A binder for this site on barstar (barnase inhibitor) from Rhodobacterales faces a mixed chemical problem: the helices offer small, nonpolar side chains to pack against, but set them among arginines and acids that need water or polar partners.

Target sequence: MQVCKLQPLEAVGLEYEQLERFWRRLGPETGELALGAAMEDIALMMHEAQMAWQLGDRPALRRCAAGLRGAADRLGMPLLCVVAGDVLTLCDDGDASALAATVARLQRVGERSLCAVWDAQVPVG

Starting nanobody: QVQLQESGGGLVQAGGSLRLSCAASGGIDDDYDMAWFRQAPGKAREFAAGINSKGGFTDYEDSVKGRFTISRDNAKNTMYLQMNSLKPEDTAVYYCAATTLPLFFISTDPDFYDYWGKGTQVTVSS

This is the structural model for those sequences.
């Protein structure tokens, strides 16, 4: 899987212990299905965040950022969690240029985090 | 237009049970996640339980796991919270919440939810 290769993006780290615990608690078959669904949740919210940003809908953008933060925490994606929190803060009182930059960062970090999880899929254990 | 109406609150002895209902009306469809939040006197509003749009996944705050059961009847657009083995610390106003951005995993963040009911009081006497 080569979804994110060749882009000069911020390094993202995974909390491998948290990701591994997620899969082990659910078992190999159930964990893979639930992991895929969680990654789809993140992708959906990234798409909705971009749409909300393009429409100038800060309340909708704020909701998407809240959802992303929770999902990122669950999947061990600490940088995505931080950037989603930054979007939340900027939606309330943020300068428009700062918000725009941070939404763009959210998209890049989200894509890299999904690729990192996909590449790091834990073997049946 | 979208309205959530809670019912079923009241006064109950510790160890007792209550069943809360939340009826959704006004154009909300089957593709929404629902949750119960609660707010004790002097505290922030906190997640208690949630259920996704198809009813297949539920999530619970740790202090209510095993005592509370969330369910939904999509034909009636109604969510339920069965609360057993109630404790005085469960005393709170319980709010129904919904979002039209359904996810597989339930969000515990109140900022994720678009619609809110007015709340129903649950009081558990010692």
């Amino acid at each position: 899987m080569q979804v994110c290769k060749l882009q000069p993006l911020e390094a993202v780290g995974l909390e491998y212990e948290q990701l591994e615990r997620f899969w082990r608690r659910l078992g190999p078959e159930t964990g893979e299905l639930a992991l895929g669904a969680a990654m789809e949740d993140i992708a959906l919210m990234m798409h909705e965040a971009q749409m909300a940003w393009q429409l100038g809908d800060r309340p909708a953008l704020r909701r998407c950022a809240a959802g992303l933060r929770g999902a990122a925490d669950r999947l061990g994606m600490p940088l995505l969690c931080v950037v989603a929190g930054d979007v939340l803060t900027l939606c309330d009182d943020g300068d428009a240029s700062a918000l725009a930059a941070t939404v763009a960062r959210l998209q890049r970090v989200g894509e890299r985090s999904l690729c990192a999880v996909w590449d790091a899929q834990v073997p049946v254990g | 237009q979208v309205q959530l109406q809670e019912s079923g609150g009241g006064l109950v002895q510790a160890g007792g049970s209550l069943r809360l209902s939340c009826a959704a009306s006004g154009g909300i469809d089957d593709d929404y996640d629902m949750a119960w939040f609660r707010q004790a006197p002097g505290k922030a509003r906190e997640f208690a339980a949630g259920i996704n749009s198809k009813g297949g996944f539920t999530d619970y705050e740790d202090s209510v796991k095993g005592r509370f059961t969330i369910s939904r009847d999509n034909a009636k657009n109604t969510m339920y919270l069965q609360m057993n083995s109630l404790k005085p610390e469960d005393t709170a106003v319980y709010y129904c919440a919904a979002t039209t951005l359904p996810l597989f995993f339930i969000s515990t963040d109140p900022d994720f939810y678009d619609y809110w009911g007015k709340g129903t009081q649950v009081t558990v006497s010692s």

Nothing here has been assayed; every structure and every effect on binding is a model's prediction. Numbering is sequential along each chain, not by an antibody scheme.

The starting nanobody engages through its CDR3 loop. Its Leu101, Leu103, Phe104 and Phe105 lie along the target helix bearing Asp41, while its Asp109, Asp111 and Asp114 pair with target arginines. Each trial alters the parent, meaning the best design so far.

## Trial 1

Problem: Are F104E, F105N and D111Q likely to make the binder stickier?

Solution: No, likely far less sticky. In the parent, Phe104 rests on target Ala37, Phe105 on target Phe22, Ala34, Ala38 and Arg74, and Asp111 pairs with target Arg62. The variant cannot be placed reliably, perhaps because it sheds both nonpolar surface and a paired charge.

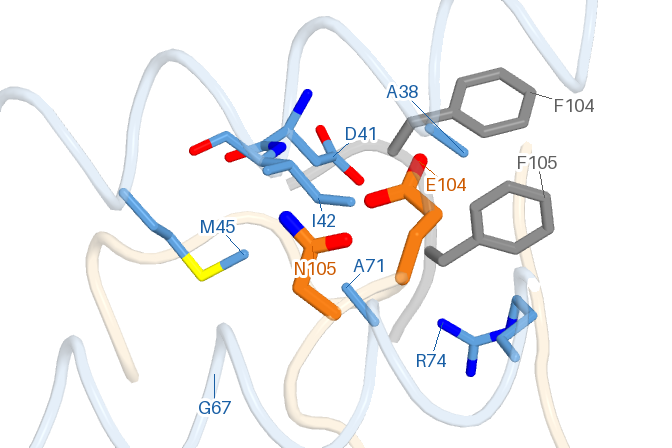
F105N and F104E overlaid on the parent's pose, with old side chains gray, new ones orange, and target residues including Ala38, Asp41 and Arg74 blue. Here and below, any dashes link polar atoms that lie close in one sampled model; a bond that most other predictions lack is treated as absent in the text.

## Trial 2

Problem: Does predicted binding get worse or better with L103G, F104M, F105L and D109P?

Solution: Much worse, most likely. Glycine removes the side chain covering target Asp41 and Met45, proline cannot keep the salt bridge to target Arg69, and both aromatic rings go. Without a dependable pose, the blame cannot be divided.

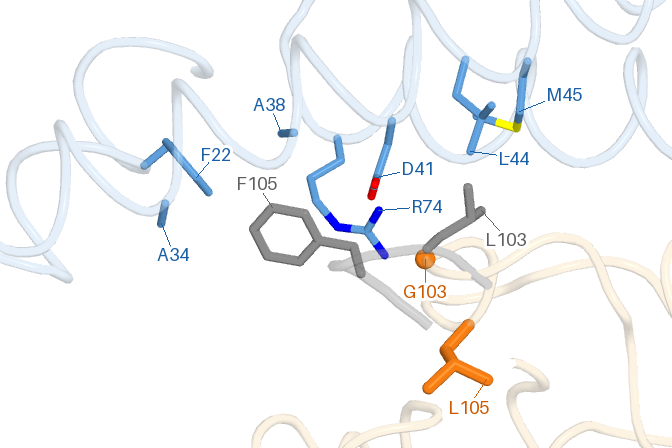
F105L and L103G overlaid on the parent's pose near target Phe22, Asp41 and Met45.

## Trial 3

Problem: Any predicted binding penalty from F105L, D109P, D111F and F112R?

Solution: Yes, a heavy one. The binder loses the acids facing target Arg69 and Arg62, and puts a positive charge where its Phe112 meets target Arg63 and Gly67. Charge mismatch is a plausible cause, though the new arrangement is uncertain.

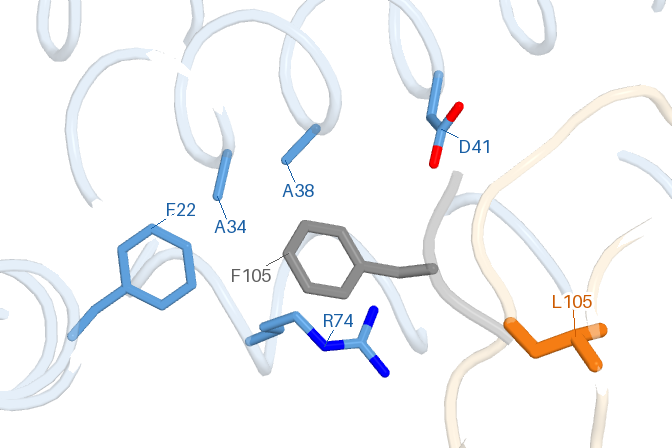
F105L overlaid on the parent's pose near target Phe22, Ala38 and Arg74.

## Trial 4

Problem: Would L103E, F105Y and Y113T be a step backward?

Solution: Yes, predicted binding worsens sharply. No clear pose emerges. Glutamate replaces a leucine lying against target Asp41 and may be repelled, while tyrosine adds a hydroxyl in largely nonpolar surroundings. Binder Tyr113 has no lasting target contact to lose.

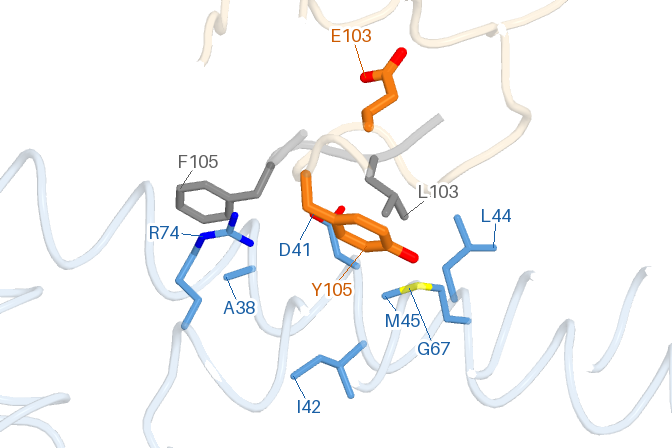
F105Y and L103E overlaid on the parent's pose near target Ala38, Asp41 and Met45.

## Trial 5

Problem: Is modelled binding diminished by F105W, I106Q, D111L and Y113Q?

Solution: Yes, greatly diminished. Tryptophan may be too bulky beside target Phe22 and Ala38, and leucine cannot pair with target Arg62. Binder Ile106 holds target Arg74 through a backbone bond, whose fate is unknown because the variant's placement is doubtful.

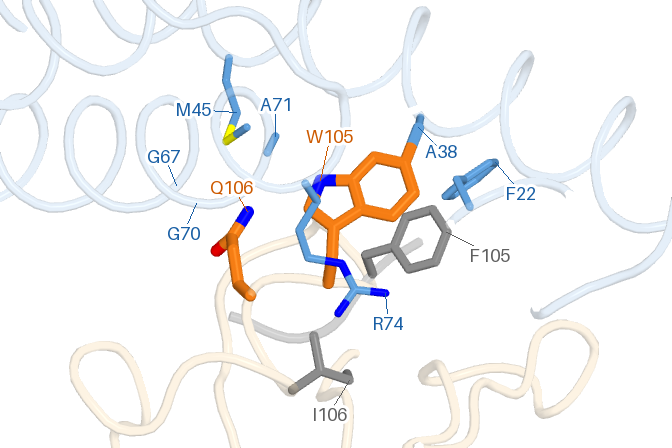
F105W and I106Q near target Phe22, Ala38 and Arg74.

## Trial 6

Problem: Are T100D, F105L and D114E likely to make the binder stickier?

Solution: Yes, likely stickier, and this becomes the parent. Binder Leu105 keeps the packing against target Phe22 and Ala38 and the backbone bond to Asp41, but leaves Ala34 and Arg74. Binder Glu114 preserves the salt bridge to target Arg63. The binder's Asp100 finds no steady partner, and its Lys65 nears the like-charged target Arg25. These contacts do not explain the gain, but leucine is evidently acceptable at 105.

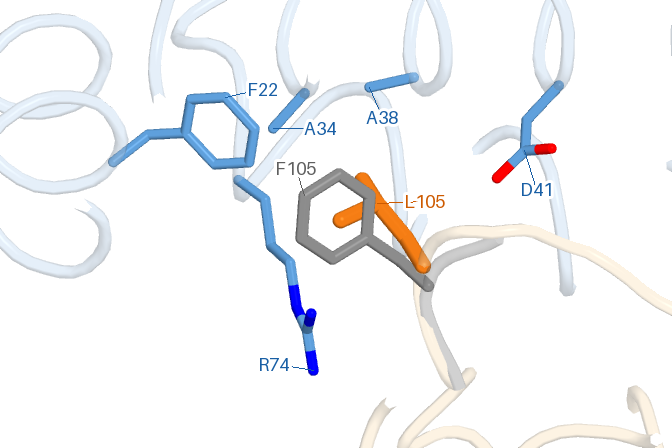
F105L near target Phe22, Ala38 and Asp41.

## Trial 7

Problem: Does predicted binding get worse or better with D59E, L101Y and F112S?

Solution: Much worse, most likely. In the parent, Asp59 in CDR2 pairs with target Arg74, Leu101 lies on target Leu44 and Glu48, and Phe112 covers target Gly67. Charge is conserved, so altered shape may be responsible, but no trustworthy pose confirms it.

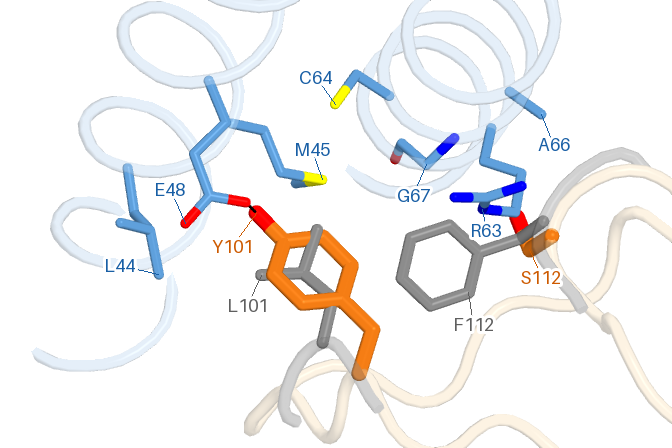
L101Y and F112S near target Leu44, Glu48 and Gly67.

## Trial 8

Problem: Any predicted binding penalty from F104Q, I106A and S107N?

Solution: Yes, a large one. The binder gives up the ring lying on target Ala34 and Ala37, trims the residue whose backbone holds target Arg74, and enlarges a serine with no stable partner. The pose is unresolved, and so is the cause.

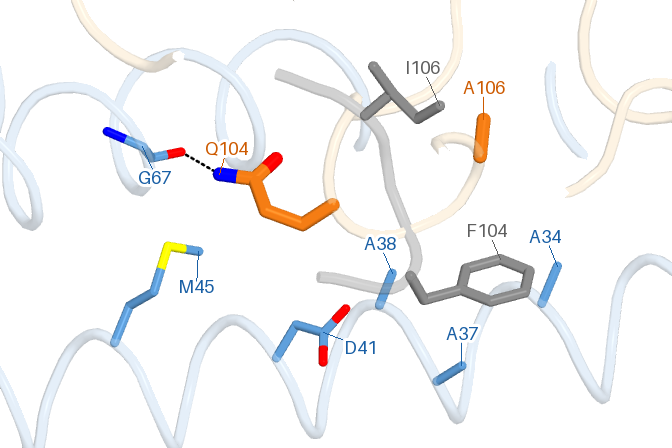
F104Q and I106A near target Ala34, Ala37 and Asp41.

## Trial 9

Problem: Would G55S, F104V and E114D be a step backward?

Solution: Yes, predicted binding worsens greatly. Valine may cover target Ala34 and Ala37 poorly, although the variant has no reliable placement. Binder Gly55 makes no regular target contact, and aspartate at 114 already reaches target Arg63 in the starting design.

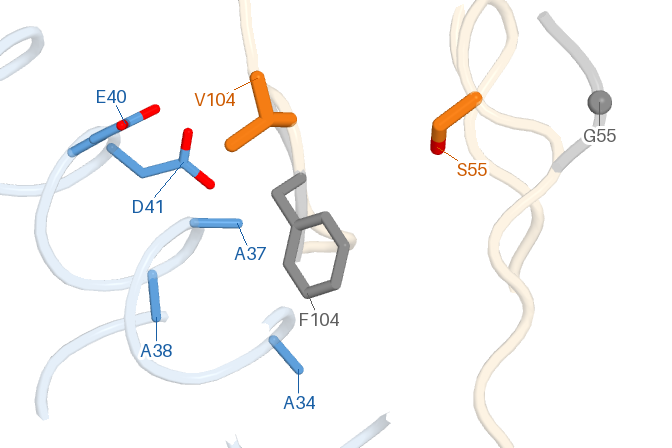
F104V and G55S with target Ala34, Ala37 and Asp41.

## Trial 10

Problem: Is modelled binding diminished by P102A, L105T, I106A and F112Q?

Solution: Yes, severely. Binder Thr105 loses target Phe22 while gaining Ala37 and hydrogen bonds to Asp41 and Arg74. The binder's Ala102, Ala106 and Gln112 keep their predecessors' contacts, but its Leu101 slips off target Leu44. The new bonds may not repay the lost nonpolar packing, since polar groups must shed water to form them.

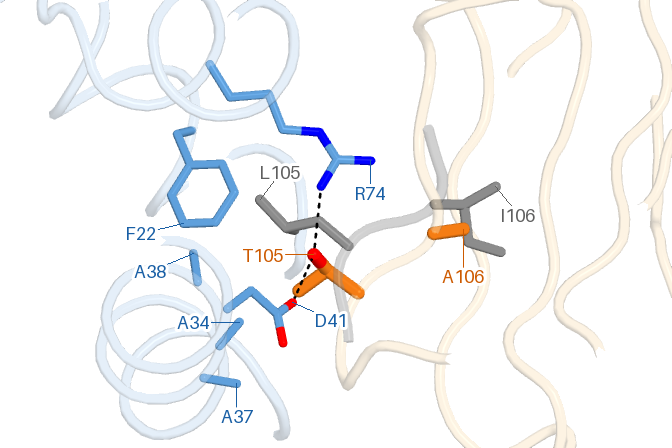
L105T and I106A near target Phe22, Asp41 and Arg74.

## Trial 11

Problem: Are P102V, F104Q and I106A likely to make the binder stickier?

Solution: Yes, likely stickier, and all three carry forward. Binder Gln104 retains target Ala37 and Asp41 and adds a hydrogen bond to Glu40, which a phenyl ring cannot offer. Binder Ala106 keeps the backbone bond to target Arg74, and Val102 only grazes target Leu44. Binder Phe57 settles on target Ala34 and Ala37, though Glu114 loses its salt bridge.

Trial 8 shares F104Q and I106A, so the difference lies in adding P102V, omitting S107N, or both.

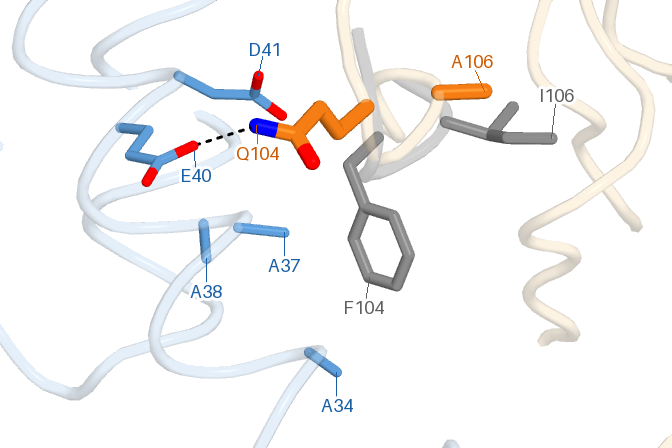
F104Q and I106A near target Ala37, Glu40 and Asp41.

## Trial 12

Problem: Does predicted binding get worse or better with D59R, L101R and L103G?

Solution: Far worse, most likely. Binder Asp59 now pairs with target Arg25 and Arg74, so reversing its charge probably brings repulsion. Glycine again uncovers target Met45, while binder Leu101 has only glancing contacts to lose. The variant's own contacts are uncertain.

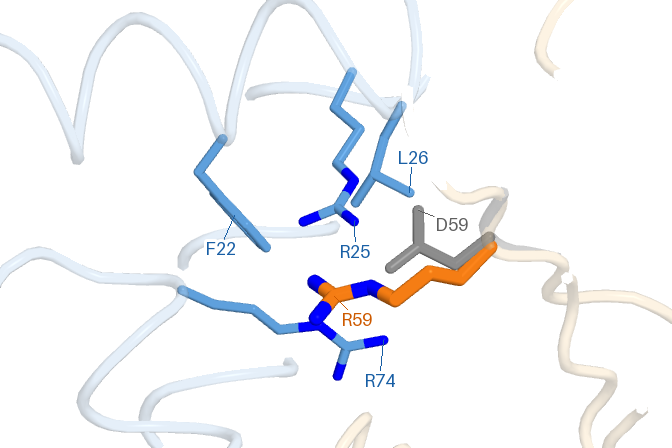
D59R overlaid on the parent's pose near target Arg25 and Arg74.

## Trial 13

Problem: Any predicted binding penalty from L103V, A106Q and D111G?

Solution: Yes, a steep one. Binder Gly111 forfeits salt bridges to target Arg62 and Arg69 and contact with Leu88, and the shorter Val103 no longer reaches target Met45. Binder Gln106 keeps the backbone bond to target Arg74, making the other changes the likelier causes.

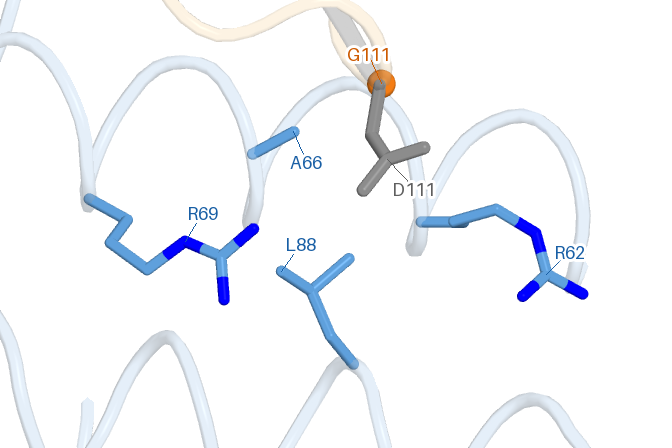
D111G near target Arg62, Arg69 and Leu88.

## Trial 14

Problem: Would T58R, L105I, S107N and T108Q be a step backward?

Solution: No, a predicted step forward, giving a new parent. Binder Ile105 trades target Phe22 for Ala34, Ala37 and Arg74 while keeping Ala38 and Asp41. Where serine and threonine only skim the surface, binder Asn107 hydrogen-bonds to the backbone of target Gly67 and Gln108 leans on target Arg74. The binder's Arg58 has no steady partner, and its Glu114 regains target Arg63.

The longer amides plausibly close gaps, though no change earns sole credit. S107N, also in trial 8, is thus acceptable in this setting.

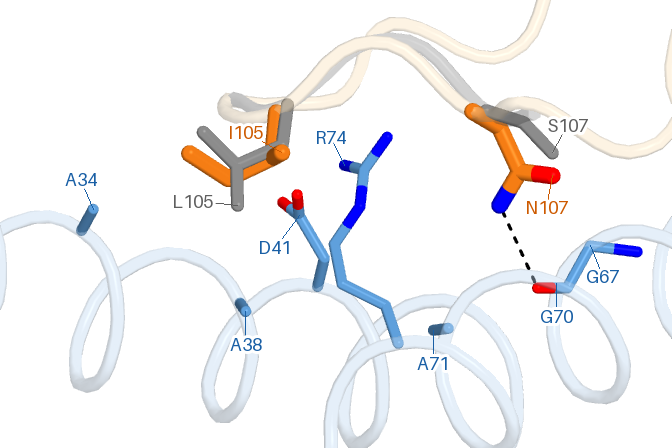
L105I and S107N near target Ala34, Ala38, Gly67 and Arg74.

## Trial 15

Problem: Is modelled binding diminished by F57K, L103F and D111E?

Solution: Yes, greatly, leaving no credible pose. Lysine replaces a ring resting on target Leu26 and Ala34, and phenylalanine may crowd target Asp41 and Met45. Glutamate keeps the charge facing target Arg62 and Arg69, but could misplace it.

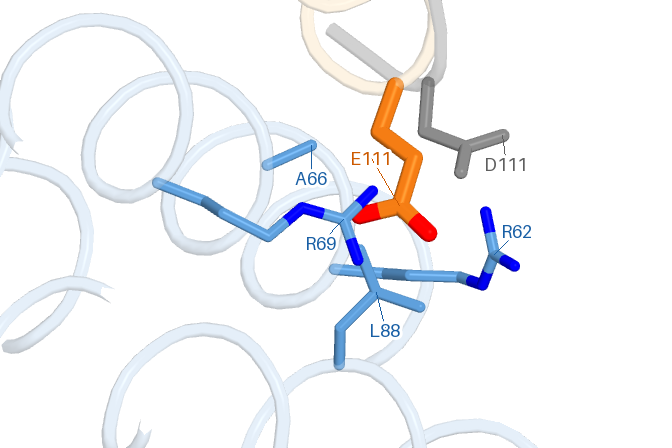
D111E overlaid on the parent's pose near target Arg62 and Arg69.

## Trial 16

Problem: Are D59M, L103G, D111N and F112Y likely to make the binder stickier?

Solution: No, likely much less sticky. Binder Met59 merely rests on target Arg74, and Asn111 offers target Arg62 a neutral hydrogen bond, both in place of salt bridges. Binder Gly103 loses target Met45, while Tyr112 still covers target Ala66 and Gly67. Lost charge pairing and packing probably both contribute.

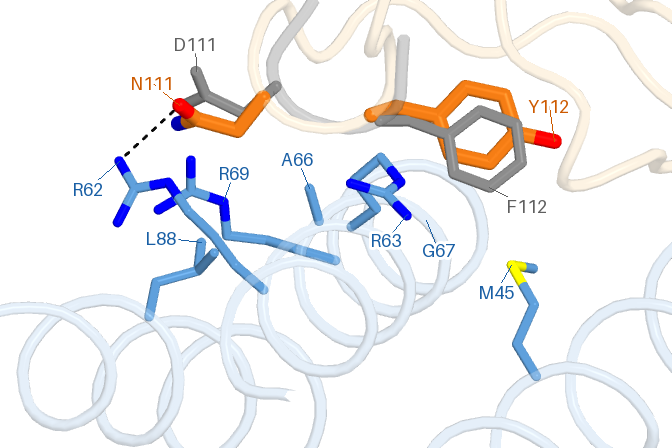
D111N and F112Y near target Arg62, Ala66, Gly67 and Arg69.

## Trial 17

Problem: Does predicted binding get worse or better with Q104L, A106E and F112T?

Solution: Much worse, most likely. Leucine's side chain cannot hydrogen-bond to target Glu40, threonine offers less cover for target Ala66 and Gly67, and glutamate adds charge where the parent uses a backbone bond. With no settled pose, these explanations remain tentative.

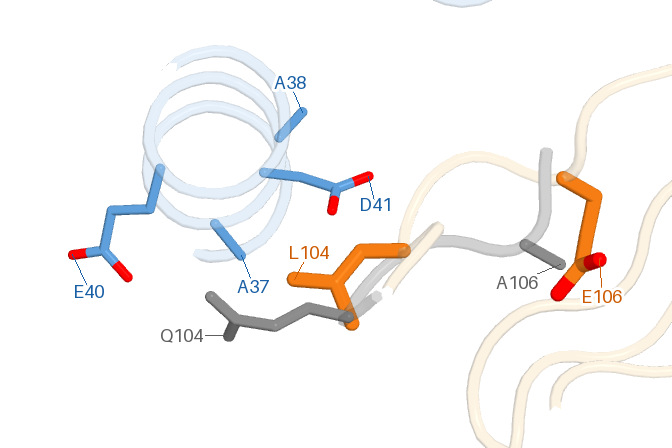
Q104L and A106E near target Ala37, Glu40 and Asp41.

## What the target wants

The best design comes from trial 14 and is predicted to bind far better than the start. It carries T58R, T100D, P102V, F104Q, F105I, I106A, S107N, T108Q and D114E.

Final sequence: QVQLQESGGGLVQAGGSLRLSCAASGGIDDDYDMAWFRQAPGKAREFAAGINSKGGFRDYEDSVKGRFTISRDNAKNTMYLQMNSLKPEDTAVYYCAATDLVLQIANQDPDFYEYWGKGTQVTVSS

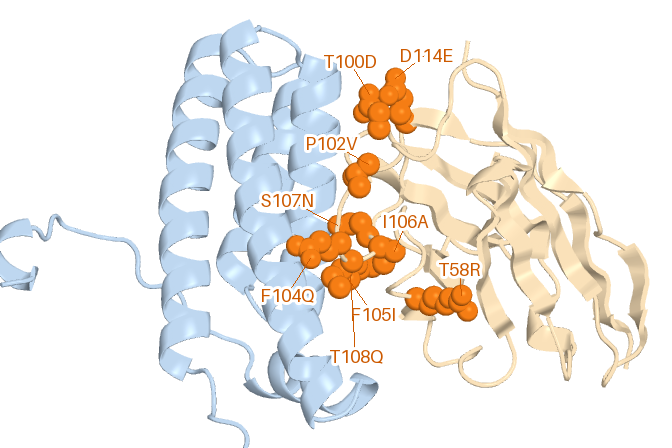
The final complex, with the target pale blue, the binder pale orange and side chains that differ from the start as orange spheres.

Because changes always come in groups, each positional preference is an inference. At the centre, the predictions favor medium aliphatic side chains on the binder: Leu101 against target Leu44, Leu103 against target Met45, and isoleucine or leucine at 105 against target Ala38. Binder Phe57 and Phe112 cover neighboring nonpolar patches, and backbone bonds tie positions 104 to 106 to target Asp41 and Arg74.

Around this core, they favor binder amides at 104, 107 and 108, facing target Glu40, Gly67 and Arg74, and binder acids at 59, 62, 109, 111 and 114, facing the target's arginines. They argue against removing the acids at 59, 109 or 111, resizing Leu103, replacing Phe112, or putting a polar or oversized side chain at 105.